User: What surface of the polyamine-modulated factor from Anaeramoeba flamelloides does this minibinder cover?

Target: MENQNSKRFNKLGQVVEKVVSKILEPNLKNFRSNFPTIGTENSSVLGDIYKQFLMILQTSIMSEFDLIQEERQIKSKLTKLDYLLDQKAKRYQDYQEKKKQKSLQLEKQQLKILKHKQSQRLKLINHLAQLNQNNEKLQGEIKHLNQNIKQQIKDHQQGNDKVSLIKDLQISSAISEKLLNQN

Starting binder: MDKKLSPFLILSYFFLRKLSKGFLDKAIDDYLDVVVSGDDDSDLDKRLEKKAKTISKEYDKVQSKIGKIIRA

Computed backbone of the complex, before any changes:
Amino acid sequence: MENQNSKRFNKLGQVVEKVVSKILEPNLKNFRSNFPTIGTENSSVLGDIYKQFLMILQTSIMSEFDLIQEERQIKSKLTKLDYLLDQKAKRYQDYQEKKKQKSLQLEKQQLKILKHKQSQRLKLINHLAQLNQNNEKLQGEIKHLNQNIKQQIKDHQQGNDKVSLIKDLQISSAISEKLLNQN
Amino acid sequence: MDKKLSPFLILSYFFLRKLSKGFLDKAIDDYLDVVVSGDDDSDLDKRLEKKAKTISKEYDKVQSKIGKIIRA
């Protein structure tokens, strides 16, 4: 686990390999120039020897890197540093995530309150609509009752006209009876 | 093979190894300095590449000097 997480040591190894490869970049032309007699006759053999020499040199230098890093405990120290920096980053990430979750939870609570208030507002609007309908119904009933009262007054006045007419007929009848009794 | 080849390779190995060891120690120290200080390590690759090219030219010079000595 720790060796797989040794990012900085792996980076160091890559840097060293790159640097050594650059230092030992082949220059066969310069090498051959030191052996002008051989270079003409055995050019392929010199090339092979030069490549083997560079491979031996590279292997030796990389072995020395391994000895230096073991002697100075570089891998162990960089692995520990990677671990400490990773823990610091995780604690900071956890802190930021908890801060975000608290803010989101507060925001959700505020939205729940707003939604509840809107629901109560809708209930009040519906109740007002019902009251308005009831008021319209009652106004219609009052209008109907007023029409009935107006008609009852009209009927009562017509009844009074009939009584007056009956009185007139009764008087006429009494006058007629007096005229017959005179011979 | 050529009588001069073996001494050339032995001397070249000795001097090139010594030169590489010195540079290797310094490259390791430069990397560790960047890591400890927290500096930007993007410039480190460029600096080490330039130094590696310089060391590669020193290799060529050392081999040429050894060749001249052996031929004399």
């Amino acid at each position: 686990m720790e060796n797989q997480n040794s990012k900085r040591f792996n980076k160091l190894g890559q840097v060293v390999e790159k640097v050594v490869s650059k230092i030992l970049e082949p220059n066969l032309k310069n090498f051959r120039s030191n052996f002008p007699t051989i270079g003409t006759e055995n050019s392929s053999v010199l090339g092979d020897i030069y490549k083997q020499f560079l491979m031996i040199l590279q292997t030796s230098i990389m072995s020395e890197f391994d000895l230096i890093q073991e002697e100075r405990q570089i891998k162990s120290k960089l692995t520990k540093l990677d671990y400490l920096l990773d823990q610091k980053a995780k604690r900071y990430q956890d802190y930021q995530e908890k801060k975000k979750q608290k803010s989101l939870q507060l925001e959700k609570q505020q939205l729940k309150i707003l939604k509840h208030k809107q629901s109560q507002r809708l209930k009040l609007i519906n109740h007002l609509a019902q009251l308005n309908q009831n008021n319209e119904k009652l106004q219609g009933e009052i209008k109907h009752l007023n029409q009935n009262i107006k008609q009852q007054i009209k009927d009562h006045q017509q009844g009074n006209d009939k009584v007056s007419l009956i009185k007139d007929l009764q008087i006429s009848s009494a006058i007629s009876e007096k005229l017959l009794n005179q011979n | 093979m050529d009588k001069k080849l073996s001494p050339f390779l032995i001397l070249s190995y000795f001097f090139l190894r010594k030169l590489s060891k010195g540079f290797l120690d310094k490259a390791i120290d430069d990397y560790l300095d960047v890591v400890v200080s927290g500096d930007d390590d993007s410039d480190l690759d460029k600096r080490l590449e330039k130094k590696a090219k310089t060391i590669s030219k020193e290799y060529d010079k050392v081999q040429s000097k050894i060749g001249k000595i052996i031929r004399a």

Advisor: Its two helices cover a mostly helical, hydrophobic face, including target I23, F31, F53, L57 and F65, bordered by polar residues. All structures and binding effects here are computed, not measured.

User: Binder R17 hydrogen-bonds to target S60 and forms a salt bridge with E64, which binder K21 also touches. What should R17Y with K21H do to binding?

Advisor: Probably weaken it. Both new residues hydrogen-bond to target E64, but the salt bridge and R17's bond to S60 disappear. That carboxylate may prefer a positive partner.

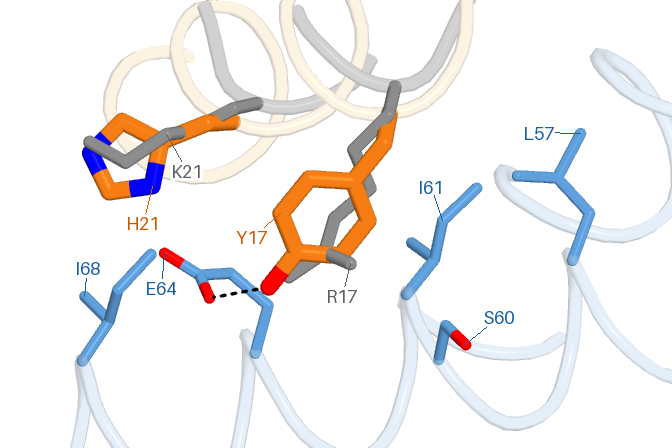
R17Y and K21H near target S60 and E64, with old side chains gray, new ones orange and target residues blue. Each close-up shows one of several predicted models, with close polar atoms joined by dashes; the discussion ignores those that don't recur across predictions.

User: Binder D2 touches target I38, and R71 grazes S33 and N34. True or false: the D2Y, R71S variant binds less tightly than the incumbent.

Advisor: False; predicted binding is roughly equal. Tyrosine adds target N42 and serine still grazes N34, apparently peripheral changes. Neither swap stays.

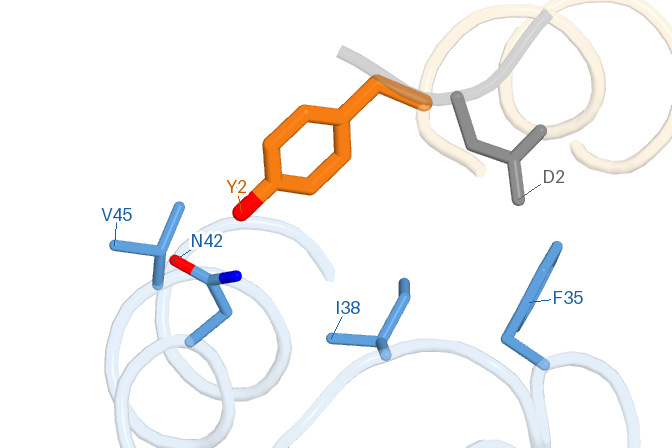
D2Y near target I38 and N42.

User: Binder L16 lies against target F53 and L57, while D60 hydrogen-bonds to N27 and N30. What is the net effect of L16Y with D60Y?

Advisor: A predicted loss. Y16 trades target F53 for L24, and Y60 bonds to the E25 backbone, giving up its old hydrogen bonds. Either ring may be too bulky.

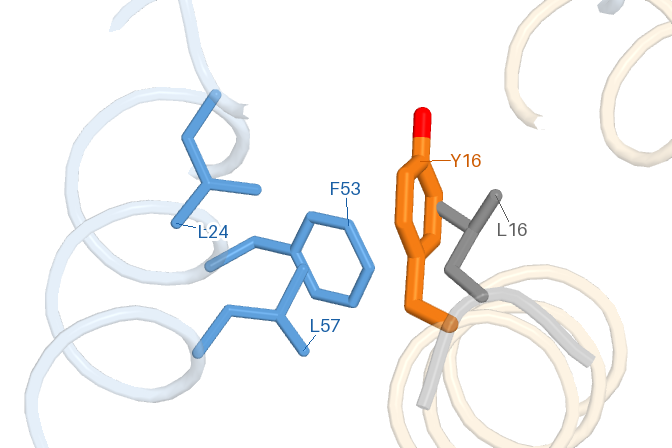
L16Y with target L24, F53 and L57.

User: Binder Y13 touches target F53 and L57 and hydrogen-bonds to S60; K53 grazes K22. Is the binder improved by Y13F with K53R?

Advisor: It appears not; predicted binding is unchanged. Phenylalanine loses the bond but adds target I56, while arginine sits near the likewise positive K22. The hydroxyl seems dispensable.

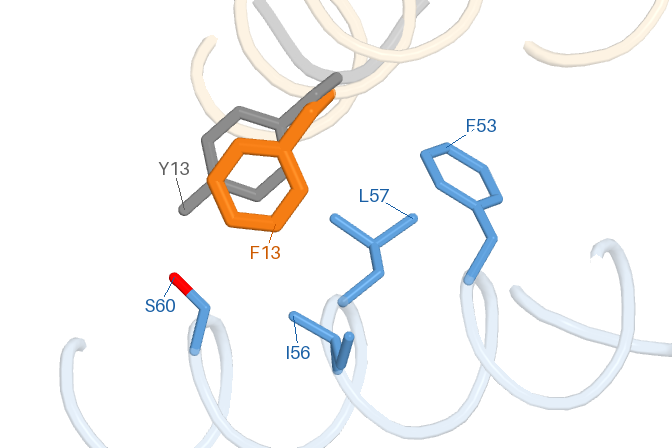
Y13F with target F53, I56, L57 and S60.

User: Binder D2 meets target I38, and L5 meets F35 and I49. Is D2A with L5H harmful or helpful?

Advisor: Neither; it is predicted to be roughly neutral. Both positions lose lasting contact with the target, suggesting this end of the first helix contributes little in the incumbent.

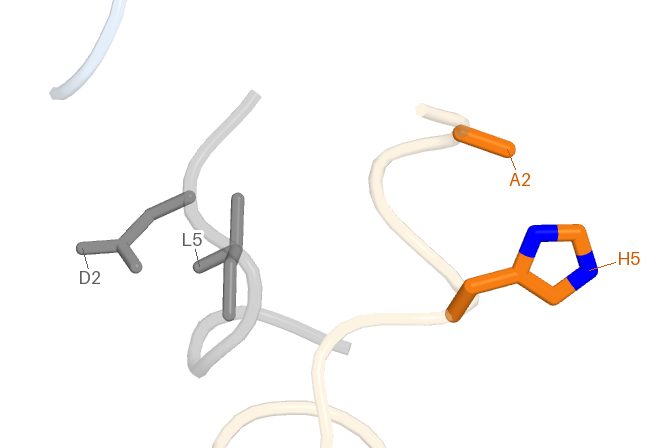
L5H and D2A, with the old binder laid onto the new pose and no target residue close enough to draw.

User: Binder L9 touches target F31 and F53, and D29 forms a salt bridge with R72. Judge L9V with D29L: does binding drop?

Advisor: Yes, it is predicted to drop. The shorter valine no longer reaches target F31, and leucine cannot keep the salt bridge. Either loss could be responsible.

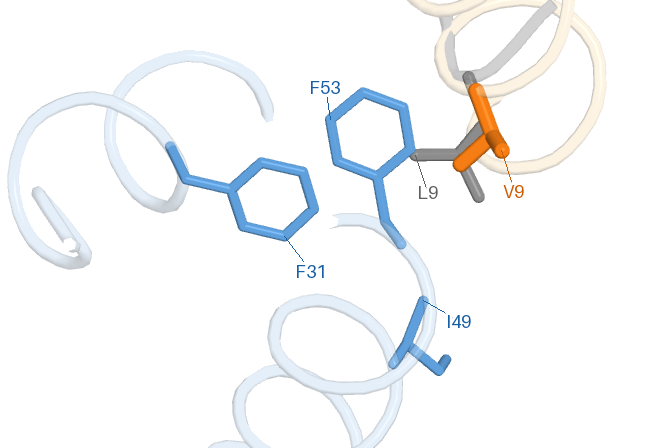
L9V with target F31, I49 and F53.

User: Binder L9 sits against target F31 and F53, L24 against V16 and F65, and A52 against K22. What do you expect from L9M, L24F and A52Y?

Advisor: Much weaker predicted binding. Methionine adds target I49, and phenylalanine adds V20, I61, E64 and I68, but tyrosine leaves K22 and binder L16 loses target F53. The added bulk may disturb how the helices sit.

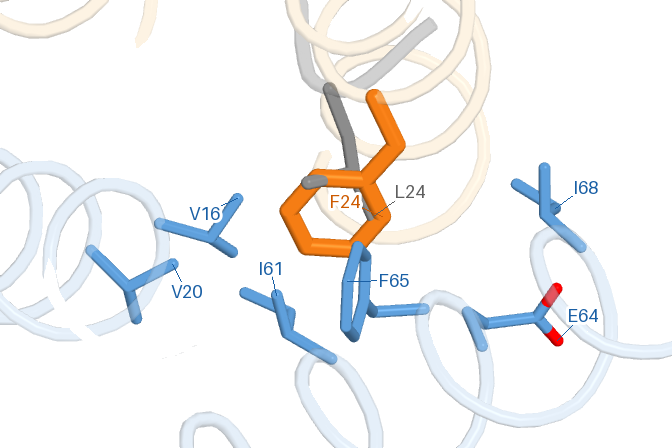
L24F with target V16, V20, I61, E64, F65 and I68.

User: Binder I28 touches target F65, and V35 skims R8, L78 and L81. True or false: the I28F, V35L variant binds less tightly.

Advisor: True, far less tightly in the prediction. The ring adds target L12, I68 and I74, and leucine rests against R8. These contacts don't explain the loss, though crowding is possible.

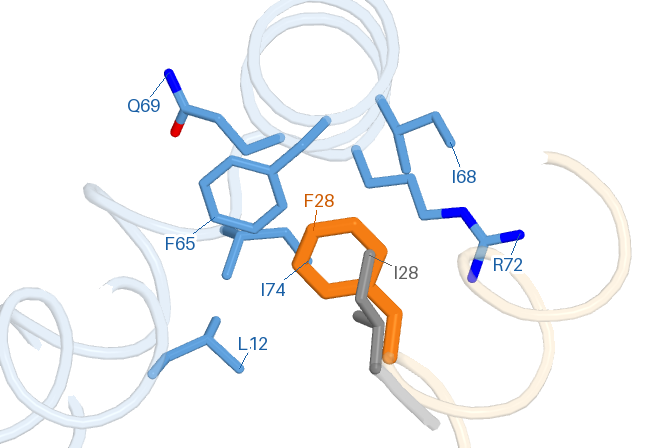
I28F with target L12, F65, I68 and I74.

User: Binder K21 touches target E64, Q63 grazes N30, N34 and F53, and G67 grazes N34. What is the net effect of K21S, Q63H and G67N?

Advisor: A net loss, as modelled. Serine bonds to target E64, asparagine bonds to N34, and histidine only brushes N34. However, position 21 loses its charge, and the second helix loses contacts with target I23, L24 and N27, perhaps outweighing the new bonds.

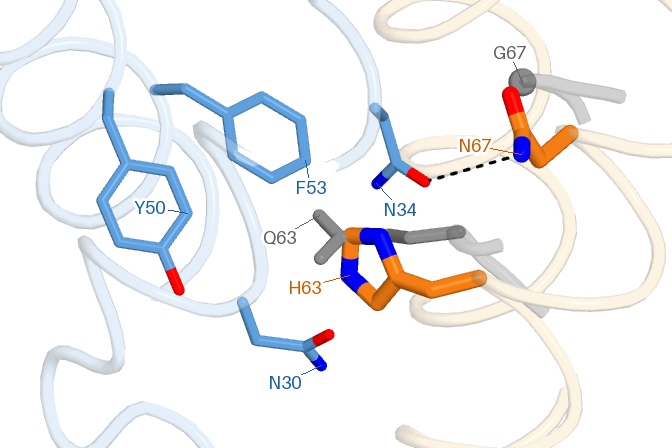
Q63H and G67N near target N30 and N34.

User: Binder D2 touches target I38, K21 touches E64, and V35 skims R8, L78 and L81. Do D2W, K21R and V35Q improve the binder?

Advisor: It appears so: predicted binding strengthens, making this the incumbent. Tryptophan covers target I38, N42 and V45; arginine stays positive beside E64 and reaches I68; glutamine hydrogen-bonds to R8. Each could help, but no variant separates them.

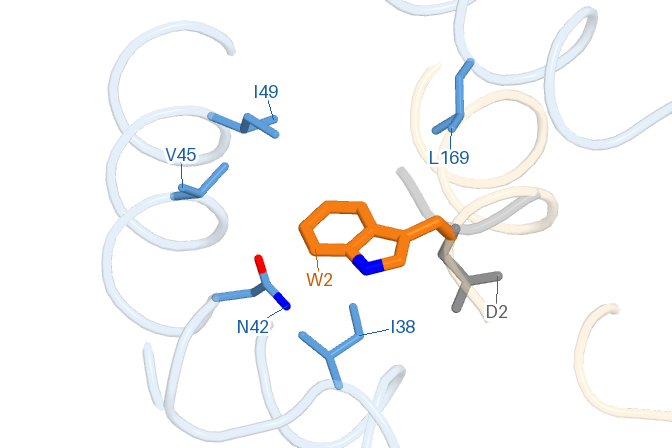
D2W near target I38, N42 and V45, with the old binder laid onto the new pose.

User: Binder L11 and I69 make no lasting contact with the target. Is L11K with I69M harmful or helpful?

Advisor: Neither, by prediction. The replacements also stay out of the interface, which probably explains it. The incumbent stands.

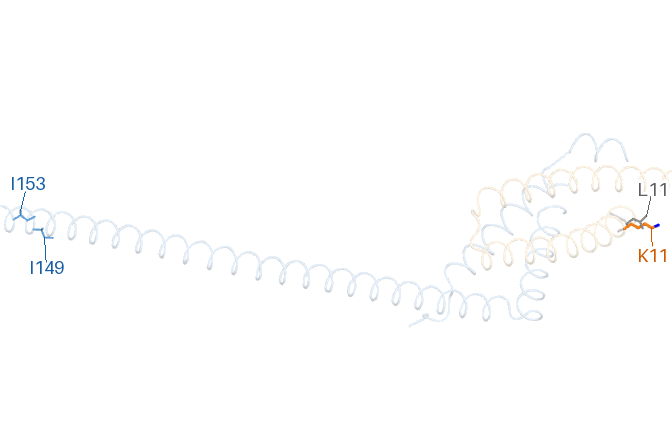
L11K with target I149 and I153.

User: Binder Y31 touches target R8, K11 and L12 and hydrogen-bonds to the R8 backbone; I55 touches I23. Judge Y31F with I55E: does binding drop?

Advisor: No, predicted binding climbs, and both swaps join the incumbent. Phenylalanine gives up target R8 but adds V15, glutamate still touches I23, and binder R21 gains a salt bridge with target E71. A nonpolar ring may suit L12 and V15 better, though the credit cannot be divided.

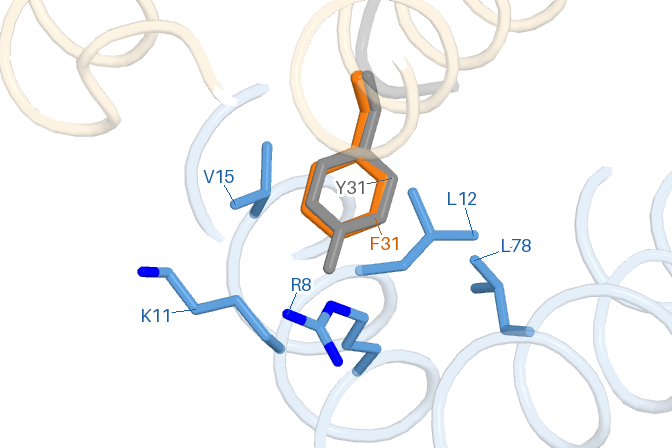
Y31F with target R8, K11, L12 and V15.

User: Binder Y13 meets target F53, L57 and S60, and D25 now forms a salt bridge with R72. What should Y13H with D25L do?

Advisor: Probably nothing to predicted binding. Histidine keeps the bond to target S60 but loses F53; leucine trades the salt bridge for contact with I68. Gains and losses may cancel.

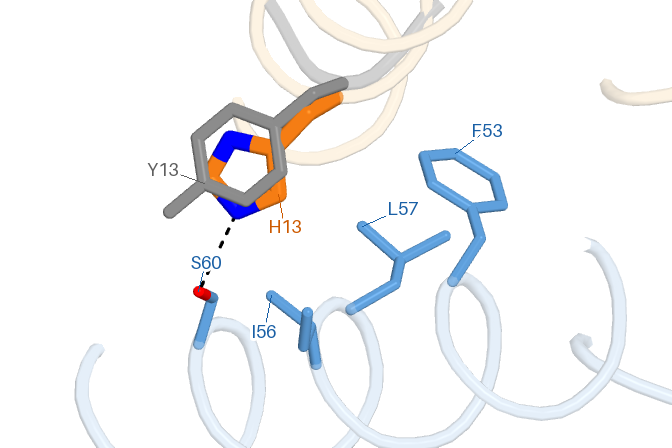
Y13H with target F53, L57 and S60.

User: Binder L5 touches target F35, L46 and I49; I28 touches F65, I68 and I74; F31 touches K11, L12 and V15. True or false: the L5F, I28V, F31M variant binds less tightly.

Advisor: True, according to the prediction. F5 keeps only target I49, V28 loses I74, and M31 loses K11. Binder M1 also leaves the target's F35–I38 loop. Thinner packing at several sites is the likely cause.

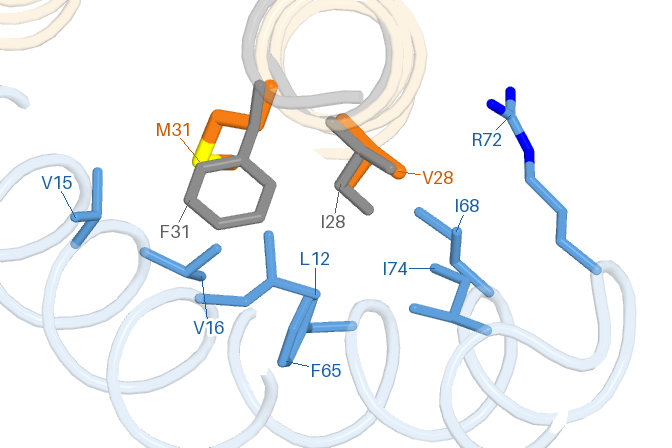
I28V and F31M with target L12, V15, F65, I68 and I74.

User: Binder R17 bonds to target S60 and E64, L24 touches I61, F65 and I68, and E49 forms a salt bridge with K22. What is the net effect of R17K, L24I and E49Y?

Advisor: No net effect is predicted. Lysine keeps both bonds, isoleucine trades target I61 for V16 and V20, and tyrosine hydrogen-bonds to K22. Similar chemistry at 17 and 24 probably preserves the fit.

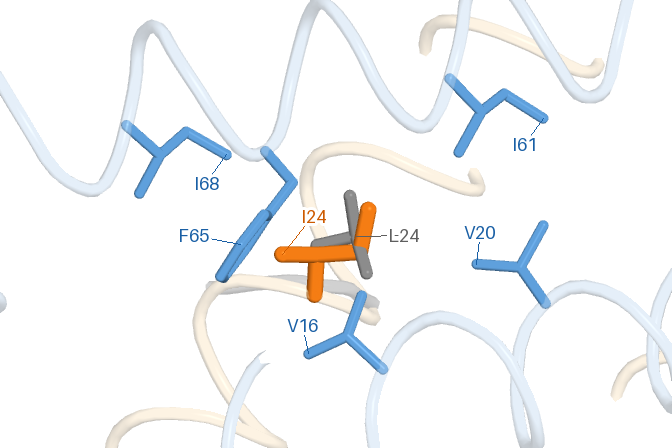
L24I with target V16, V20, I61, F65 and I68.

User: Which design comes out best?

Advisor: The one carrying D2W, K21R, Y31F, V35Q and I55E, predicted to bind better than the start, with a confidently modelled interface.

Final binder: MWKKLSPFLILSYFFLRKLSRGFLDKAIDDFLDVQVSGDDDSDLDKRLEKKAKTESKEYDKVQSKIGKIIRA

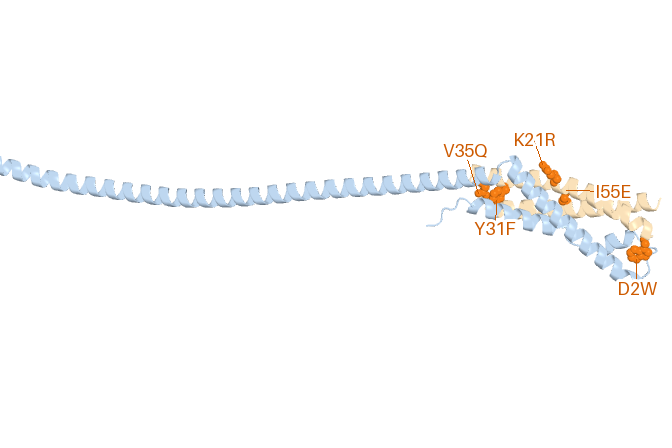
The whole final complex, with the target pale blue, the binder pale orange and side chains differing from the start as orange spheres.

User: What does this target want from a binder?

Advisor: Since swaps come in groups, single-position preferences are inferences. The predictions favor a hydrophobic core: binder F8, L9 and L16 around target F31, F53 and L57; F23 and Y59 against target I23; and medium aliphatic residues at binder 24 and 28 against target F65. Phenylalanine suits binder 31, while 13 tolerates several rings.

At the edges, they favor positive residues at binder 17 and 21 facing target E64, aspartates at 29 and 60 facing target R72 and N27/N30, glutamine at 35 facing target R8, and possibly tryptophan at 2.

They disfavor variants that put aromatic bulk at binder 16, 24 or 28, shorten 9 or 28 to valine, or remove the positive charge at 21. Extra contacts alone do not ensure better predicted binding.